# Antibody changes against a bacterial DUF4160 domain-containing protein

This site on a bacterial DUF4160 domain-containing protein mixes charged glutamates and arginines with leucines, a tyrosine and exposed backbone. An antibody Fv has to cover the greasy parts without leaving buried polar groups short of partners.

Target sequence: MAKVLREQGFRAVVYPNDHRPAHVHVIEAESEAVFDLHCPGGPPALRENYGFSRQDLRKIETILSRQITDICERWRAIHGAA

Starting Fv: VH: EVQLQQSGAELVRAGSSVKMSCKASGYTSTNYFMNWVKQRPGQGLEWIGYIRPATGRAKYNEKFKGKTTLTVDKSSSTAYMQLRSLTSEDSAVYFCARFERTRKRLDFDYWGQGTTLTVSS VL: DIQMTQTTSSLSASLGDRVTISCRASQDVLKRVNWYQQKPDGTVKLLIYYSSKLQSGVPSRFSGSGSGTDYSLTISNLEQEDIATYFCQQPMYVPFTFGGGTKLEIK

Modelled complex:
């Protein structure tokens, strides 16, 4: 598991065993969401949600969008071209 | 056979607290959340929150935060809901319901029989 | 919060009829819509999950469909045991929310 960012109680991780399309897992306590990254420039899109409110997901989307280039580079470093 | 057995009906005074139970049997609880749902006469169903028995961690509907506390006793496979500072608005039937949280299933597949709470002034 | 709206609060139909109960979400729930049946004695069971998948043990005369914000439950060949109130629910976003219910009566 590779931690890509930590912000405002959320952490985003990329698992070594994951496969395309490029995506990230966002985790906070007992909640988890999966966003498709749409690399290289996004926009990130919600694929799965387990326990987040719509408001939380909007905050997460904003954080991911702001850092999408860096996150996509980390995905590529782990998995190669997406 | 999966069963959720809830505690019996309660009649309590306004201002007091009540704690009701939901005993699970017929399955291994580690992969399932226990939800609580309120139903007032003439109103629909309101989700209160859920608890994960494996960790004891709960998530609440913000409307019920401060009113409710969810707990679990893993050794007895029993989930509990405490309601405090009772008012007539708390008079309702309360259900527990099992929740499988996976890619394939996000549903309440088994429900308890409900516990009727009546709050007297 | 996601509002789930069932505009029909009660519905009267005859045995053998085909009835459709509608449910609208205030925003897209990505087909994560469940349908529950509450019998007159208060017991609740799951009928349909993920908008169209039939729960084990539920008769095939029950079916679900929909996408985006518009969902429906269809009961074909209505039977006496189908007298109940039917609720839709979205489990996609916390807080989970239910429709107001549609009470089905047999005339």
């Amino acid at each position: 598991m590779a931690k890509v960012l930590r912000e405002q109680g959320f952490r985003a991780v990329v698992y070594p065993n994951d496969h395309r399309p490029a995506h990230v897992h966002v985790i906070e306590a007992e909640s988890e969401a999966v966003f498709d990254l749409h690399c290289p420039g996004g926009p990130p899109a919600l694929r799965e949600n387990y326990g987040f409110s719509r408001q939380d997901l909007r905050k997460i989307e904003t954080i991911l969008s702001r850092q999408i280039t860096d996150i996509c580079e980390r995905w590529r470093a782990i998995h190669g071209a997406a | 056979e999966v069963q959720l057995q809830q505690s019996g009906a309660e009649l309590v005074r306004a201002g007091s607290s009540v704690k009701m139970s939901c005993k699970a049997s017929g399955y291994t609880s580690t992969n399932y959340f226990m939800n609580w749902v309120k139903q007032r006469p003439g109103q629909g169903l309101e989700w209160i929150g859920y608890i994960r028995p494996a960790t004891g961690r709960a998530k609440y509907n913000e409307k019920f935060k401060g009113k409710t506390t969810l707990t679990v006793d893993k050794s007895s496979s029993t989930a509990y809901m405490q309601l405090r500072s009772l008012t007539s608005e708390d008079s309702a039937v309360y259900f527990c319901a099992r929740f499988e949280r996976t890619r394939k299933r996000l549903d309440f597949d088994y429900w308890g029989q409900g516990t009727t709470l009546t709050v007297s002034s | 919060d996601i509002q789930m709206t069932q505009t029909t609060s009660s519905l009267s139909a005859s045995l053998g009829d085909r009835v459709t109960i509608s449910c609208r979400a205030s925003q897209d729930v990505l087909k994560r819509v469940n349908w529950y049946q509450q019998k007159p004695d208060g017991t609740v069971k799951l009928l349909i999950y993920y908008s169209s998948k039939l729960q084990s043990g539920v008769p095939s005369r029950f079916s679900g469909s929909g996408s985006g914000t518009d969902y429906s439950l269809t009961i074909s060949n209505l039977e006496q045991e189908d007298i109940a109130t039917y609720f839709c629910q979205q489990p996609m976003y916390v807080p989970f929310t239910f429709g107001g219910g549609t009470k089905l009566e047999i005339k």

All structures and outcomes here are computed predictions, with nothing measured at the bench. HC and LC mark the binder's heavy and light chains, each numbered sequentially. Each variant is compared with the parent, meaning the best design so far.

## LC P91S

LC Pro91, in CDR-L3, has no steady target contact. With serine, the variant ranks better and becomes the parent. Serine makes no steady contact either, and HC Arg103 loses its salt bridge to target Glu48, so the contacts don't explain the gain. Removing proline may let the loop relax.

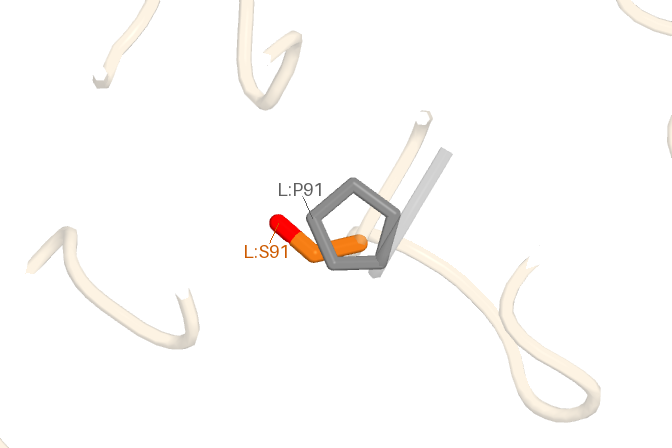
LC P91S, with the old side chain gray and the new orange; target residues, blue in other close-ups, are too distant to appear. Here and below, any dashes link polar atoms that lie close in one sampled model; only those that persist from model to model count as bonds in the text.

## LC V94Y

LC Val94 rests against target Gly51 and forms a backbone-to-backbone hydrogen bond with target Phe52. Tyrosine is predicted to weaken binding greatly. No reliable pose emerges; the ring is probably too large for such a close approach.

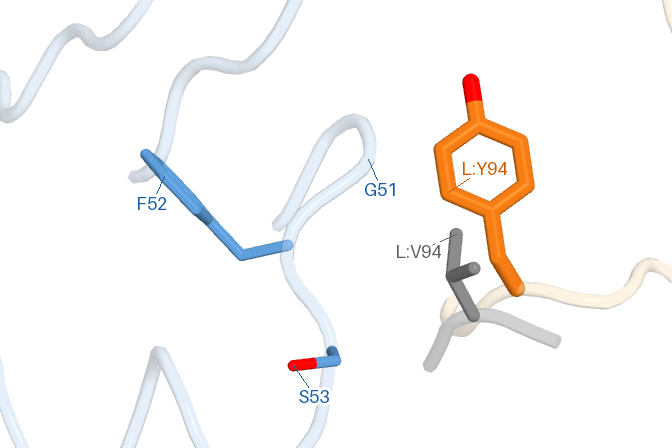
LC V94Y beside target Gly51, Phe52 and Ser53.

## HC R103G + LC Y93D

HC Arg103 now has no steady partner, while LC Tyr93 lies against target Leu46, Arg54 and Leu57. This pair ranks far worse and cannot be placed with confidence. Aspartate would plausibly suit the leucines poorly, but glycine may also loosen CDR-H3.

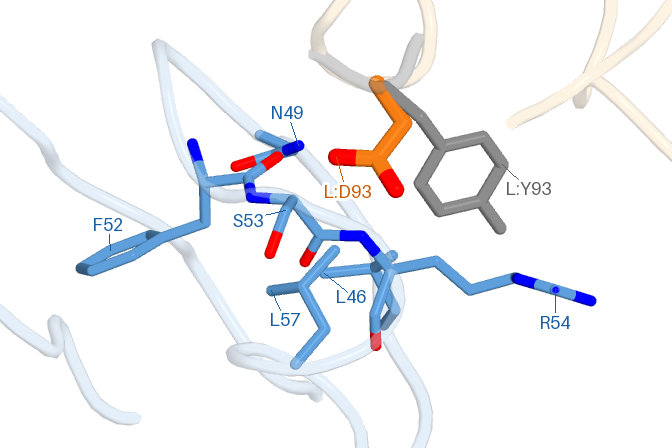
LC Y93D overlaid on the parent's pose, near target Leu46, Arg54 and Leu57.

## LC Y93I

Isoleucine replaces the ring covering target Leu46, Arg54 and Leu57. The predicted effect is strongly negative. There is no dependable pose to inspect, but hydrophobicity alone seems insufficient: a short, branched side chain may not span this patch.

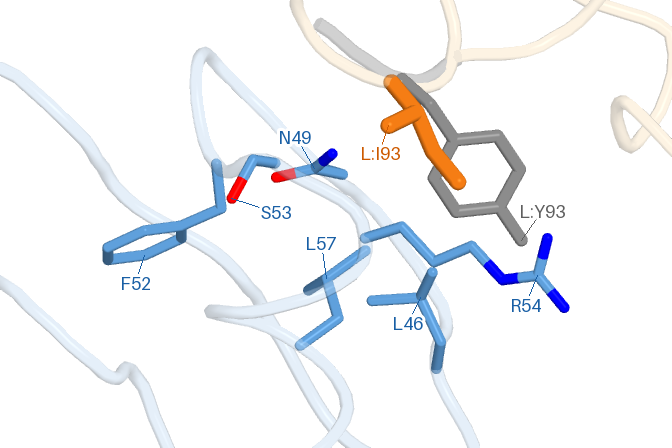
LC Y93I with target Leu46, Arg54 and Leu57.

## HC T55I

HC Thr55, in CDR-H2, touches target Glu30 and hydrogen-bonds to it. Isoleucine ranks worse. It makes no steady contact, and HC Arg52 loses its salt bridge to that glutamate, although HC Lys59 gains a hydrogen bond to target Ser31. The carboxylate probably prefers a hydroxyl neighbor to a hydrocarbon.

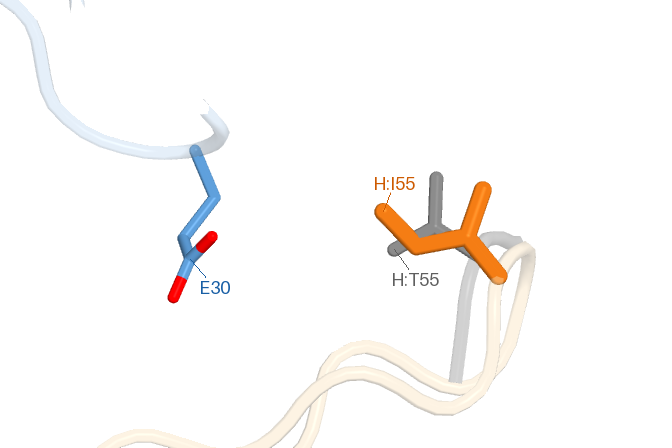
HC T55I next to target Glu30.

## LC Q27S + LC L30M

In CDR-L1, LC Gln27 leans on and hydrogen-bonds to target Arg54, while LC Leu30 grazes target Leu46. Together the changes are predicted to strengthen binding, and both are kept.

Serine preserves the hydrogen bond, methionine brushes target Leu46 and Arg47, and HC Lys59 gains a hydrogen bond to target Ser31. A shorter polar side chain may cost less to immobilize, or flexible methionine may fit better; their contributions cannot be separated.

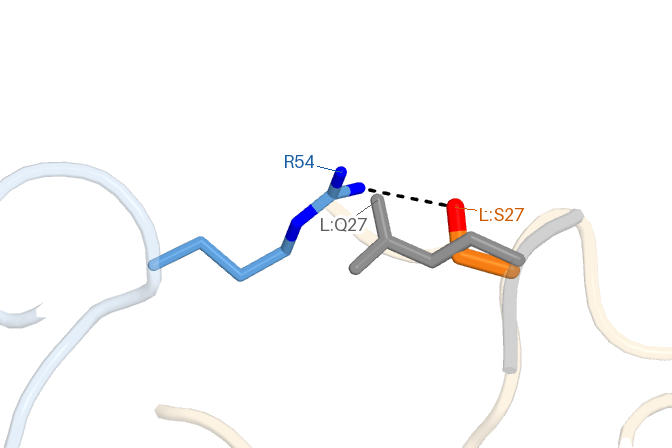
LC Q27S next to target Arg54.

## LC Y93E + LC V94Y

LC Tyr93 covers target Leu46, Arg54 and Leu57, and LC Val94 meets target Gly51 and Phe52. Changing both ranks far worse, leaving no trustworthy pose. LC V94Y is already very unfavorable alone, so the glutamate's share is unknown.

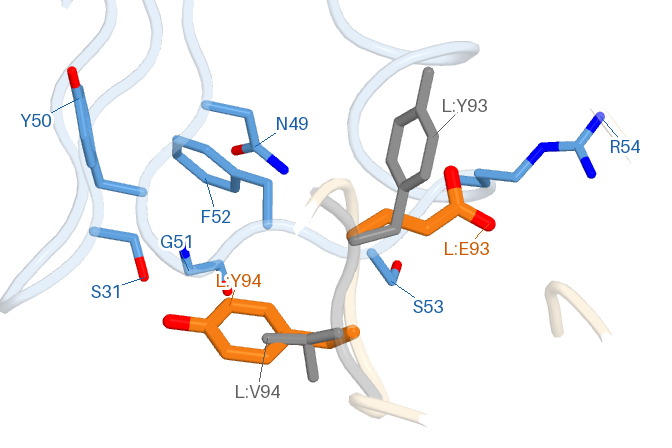
LC Y93E + LC V94Y overlaid on the parent's pose, near target Gly51, Phe52 and Arg54.

## LC Y93G

Glycine removes the whole side chain facing target Leu46, Arg54 and Leu57. Predicted binding weakens sharply, and the pose becomes uncertain. Lost packing is the likely cause, perhaps compounded by a floppier loop.

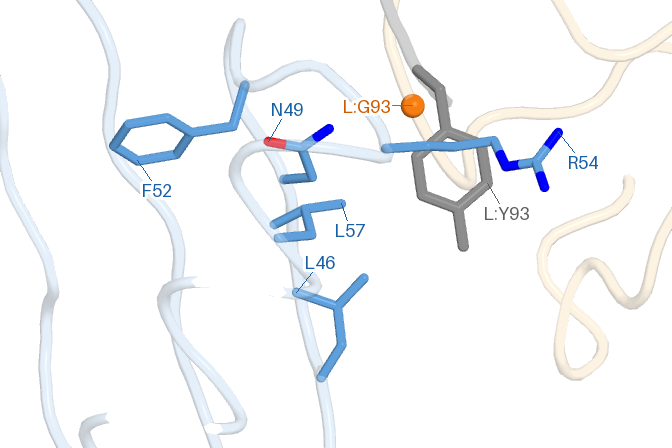
LC Y93G with target Leu46, Arg54 and Leu57.

## HC R52G + HC E100D + HC T102S

HC Arg52 forms a salt bridge with target Glu30; HC Glu100 and Thr102, in CDR-H3, have no steady target contacts. The predicted effect is positive, and all three changes join the parent.

Glycine only skims target Glu30, and the other two still lack steady partners. The salt bridge is dispensable in this combination, but the contacts neither explain the gain nor show which change supplies it.

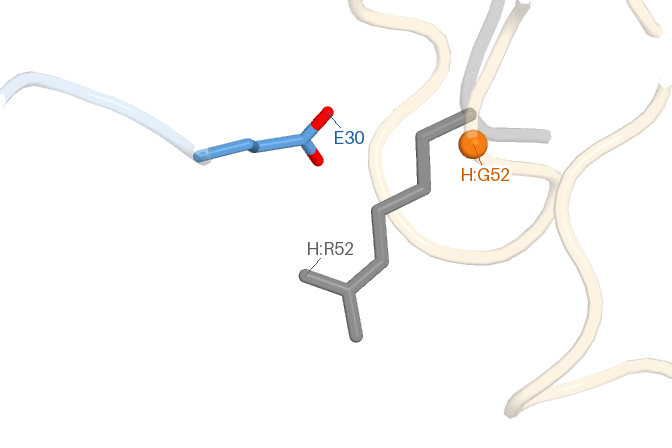
HC R52G beside target Glu30.

## LC F96W

LC Phe96, in CDR-L3, makes no lasting target contact. Tryptophan ranks far worse. It makes none either, yet the HC contacts shift. HC Arg103 gains salt bridges to target Glu32 and Glu48 and contact with Tyr50. Meanwhile, HC Thr55 stops packing against target Glu30, and HC Lys59 loses its bond to target Ser31 and its packing against Gly51.

The larger ring may disturb how the two chains sit together, at a cost that the new salt bridges do not repay.

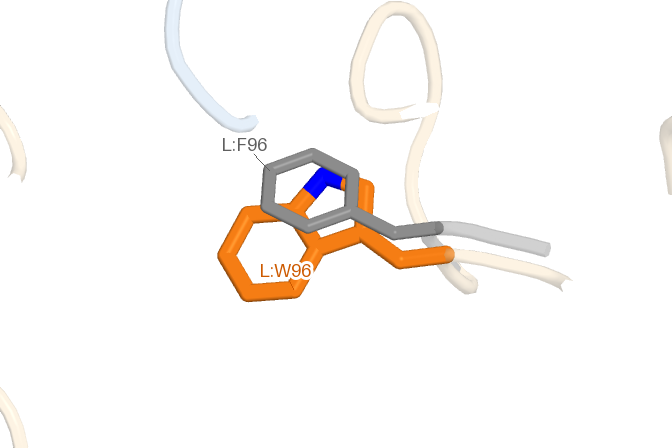
LC F96W, with no target residue near enough to draw.

## HC L106M + LC Y93F

HC Leu106 contacts target Tyr50, and LC Tyr93 contacts target Leu46, Arg54 and Leu57. The variant ranks about level, so the parent stays. Both replacements retain those contacts, suggesting that the ring of LC Tyr93 matters more than its hydroxyl.

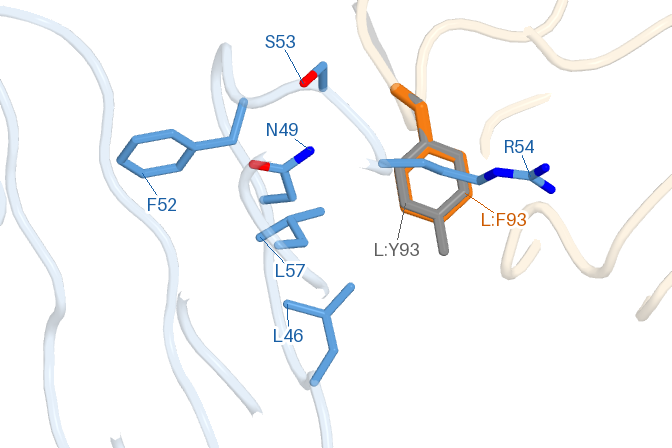
LC Y93F with target Leu46, Arg54 and Leu57.

## HC R101M

HC Arg101 hydrogen-bonds to the backbone of target Glu30 and lies against target Tyr50. Methionine's predicted effect is roughly neutral, and it is not kept. It touches both residues only lightly; HC Lys104 gains a salt bridge to target Glu32, while LC Met30 loses packing against target Leu46. These gains and losses may offset each other.

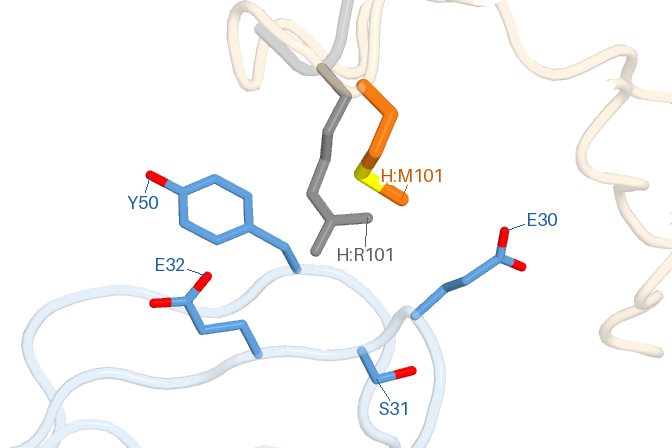
HC R101M near target Glu30, Glu32 and Tyr50.

## HC G52S + HC L106I + LC S27A

HC Gly52 grazes target Glu30, HC Leu106 meets target Tyr50, and LC Ser27 hydrogen-bonds to target Arg54. Predicted binding is about unchanged, and the parent stands.

The new serine sits against target Glu30, isoleucine keeps the tyrosine contact, and alanine gives up the hydrogen bond. LC Arg32 gains a bond to the backbone of target Arg47, while HC Lys104 and LC Met30 lose packing. Several small effects may cancel.

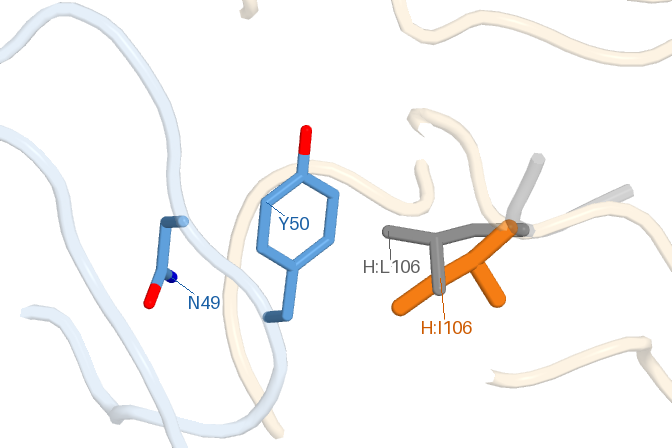
HC L106I beside target Asn49 and Tyr50.

## HC F33D + HC R101Q

HC Phe33, in CDR-H1, rests on target Glu30; HC Arg101 bonds to that glutamate's backbone and touches target Tyr50. The predicted effect is large and negative, with no credible pose. Adding an acid and removing a positive charge near a glutamate probably causes repulsion, though neither change is tested alone.

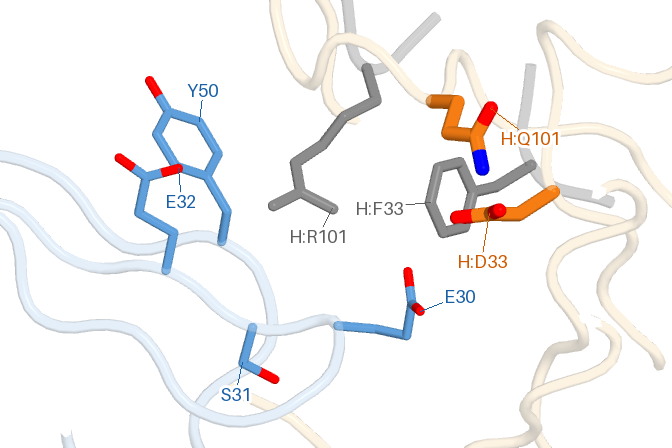
HC F33D + HC R101Q near target Glu30, Glu32 and Tyr50.

## HC R101S

Serine replaces the arginine that reaches target Glu30 and Tyr50. This variant ranks worse. Serine has no steady contact and LC Met30 loses its packing, although HC Lys104 gains a salt bridge to target Glu32 and LC Arg32 bonds to the backbone of target Arg47. Since methionine is tolerated here, reach may matter more than charge.

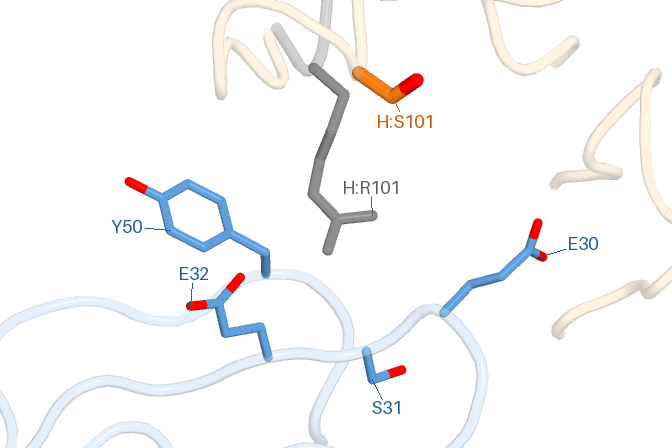
HC R101S near target Glu30, Glu32 and Tyr50.

## HC T30A

HC Thr30, in CDR-H1, has no steady target partner. Alanine ranks about the same and is not adopted. LC Arg32 gains its bond to target Arg47 and LC Met30 loses packing, but alanine makes no steady contact, probably because this position is peripheral.

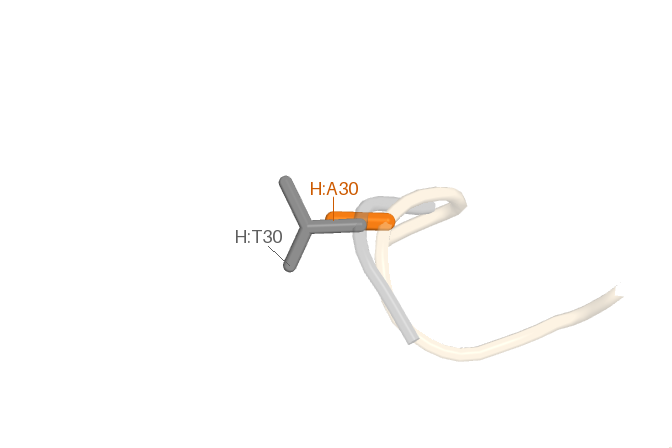
HC T30A, with no target residue within drawing range.

## The resulting design

The best design carries LC P91S + Q27S + L30M and HC R52G + E100D + T102S. It ranks far better than the start, and its interface is predicted with confidence.

Final Fv: VH: EVQLQQSGAELVRAGSSVKMSCKASGYTSTNYFMNWVKQRPGQGLEWIGYIGPATGRAKYNEKFKGKTTLTVDKSSSTAYMQLRSLTSEDSAVYFCARFDRSRKRLDFDYWGQGTTLTVSS VL: DIQMTQTTSSLSASLGDRVTISCRASSDVMKRVNWYQQKPDGTVKLLIYYSSKLQSGVPSRFSGSGSGTDYSLTISNLEQEDIATYFCQQSMYVPFTFGGGTKLEIK

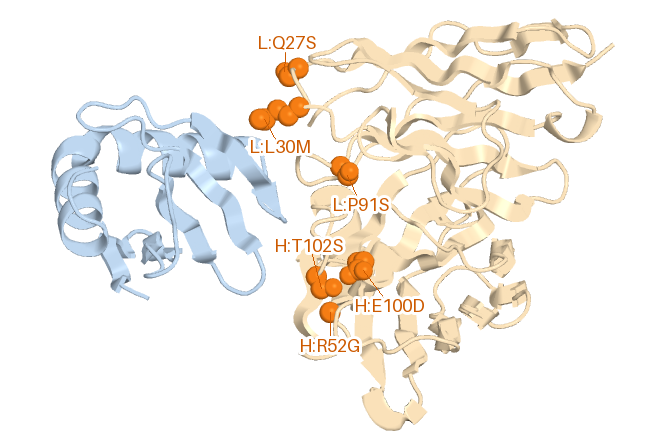
The final complex, with the target pale blue, the binder pale orange and side chains differing from the start as orange spheres.

## What this target wants

The predictions favor an aromatic ring at LC 93 over target Leu46, Arg54 and Leu57. On either side, LC Met92 and compact LC Val94 use their backbones to hydrogen-bond to target Asn49 and Phe52, respectively. Serine is preferred to proline at LC 91.

Around target Glu30, they favor a hydroxyl at HC 55 and a long side chain at HC 101, with HC Phe33 alongside and HC Lys59 bonding to target Ser31 and Gly51. Leucine, methionine and isoleucine all appear acceptable at HC 106 against target Tyr50.

They argue against losing the LC 93 ring, enlarging LC 94 or LC 96, making HC 55 hydrophobic and cutting HC 101 down to serine. Less certainly, they also disfavor an acid beside target Glu30.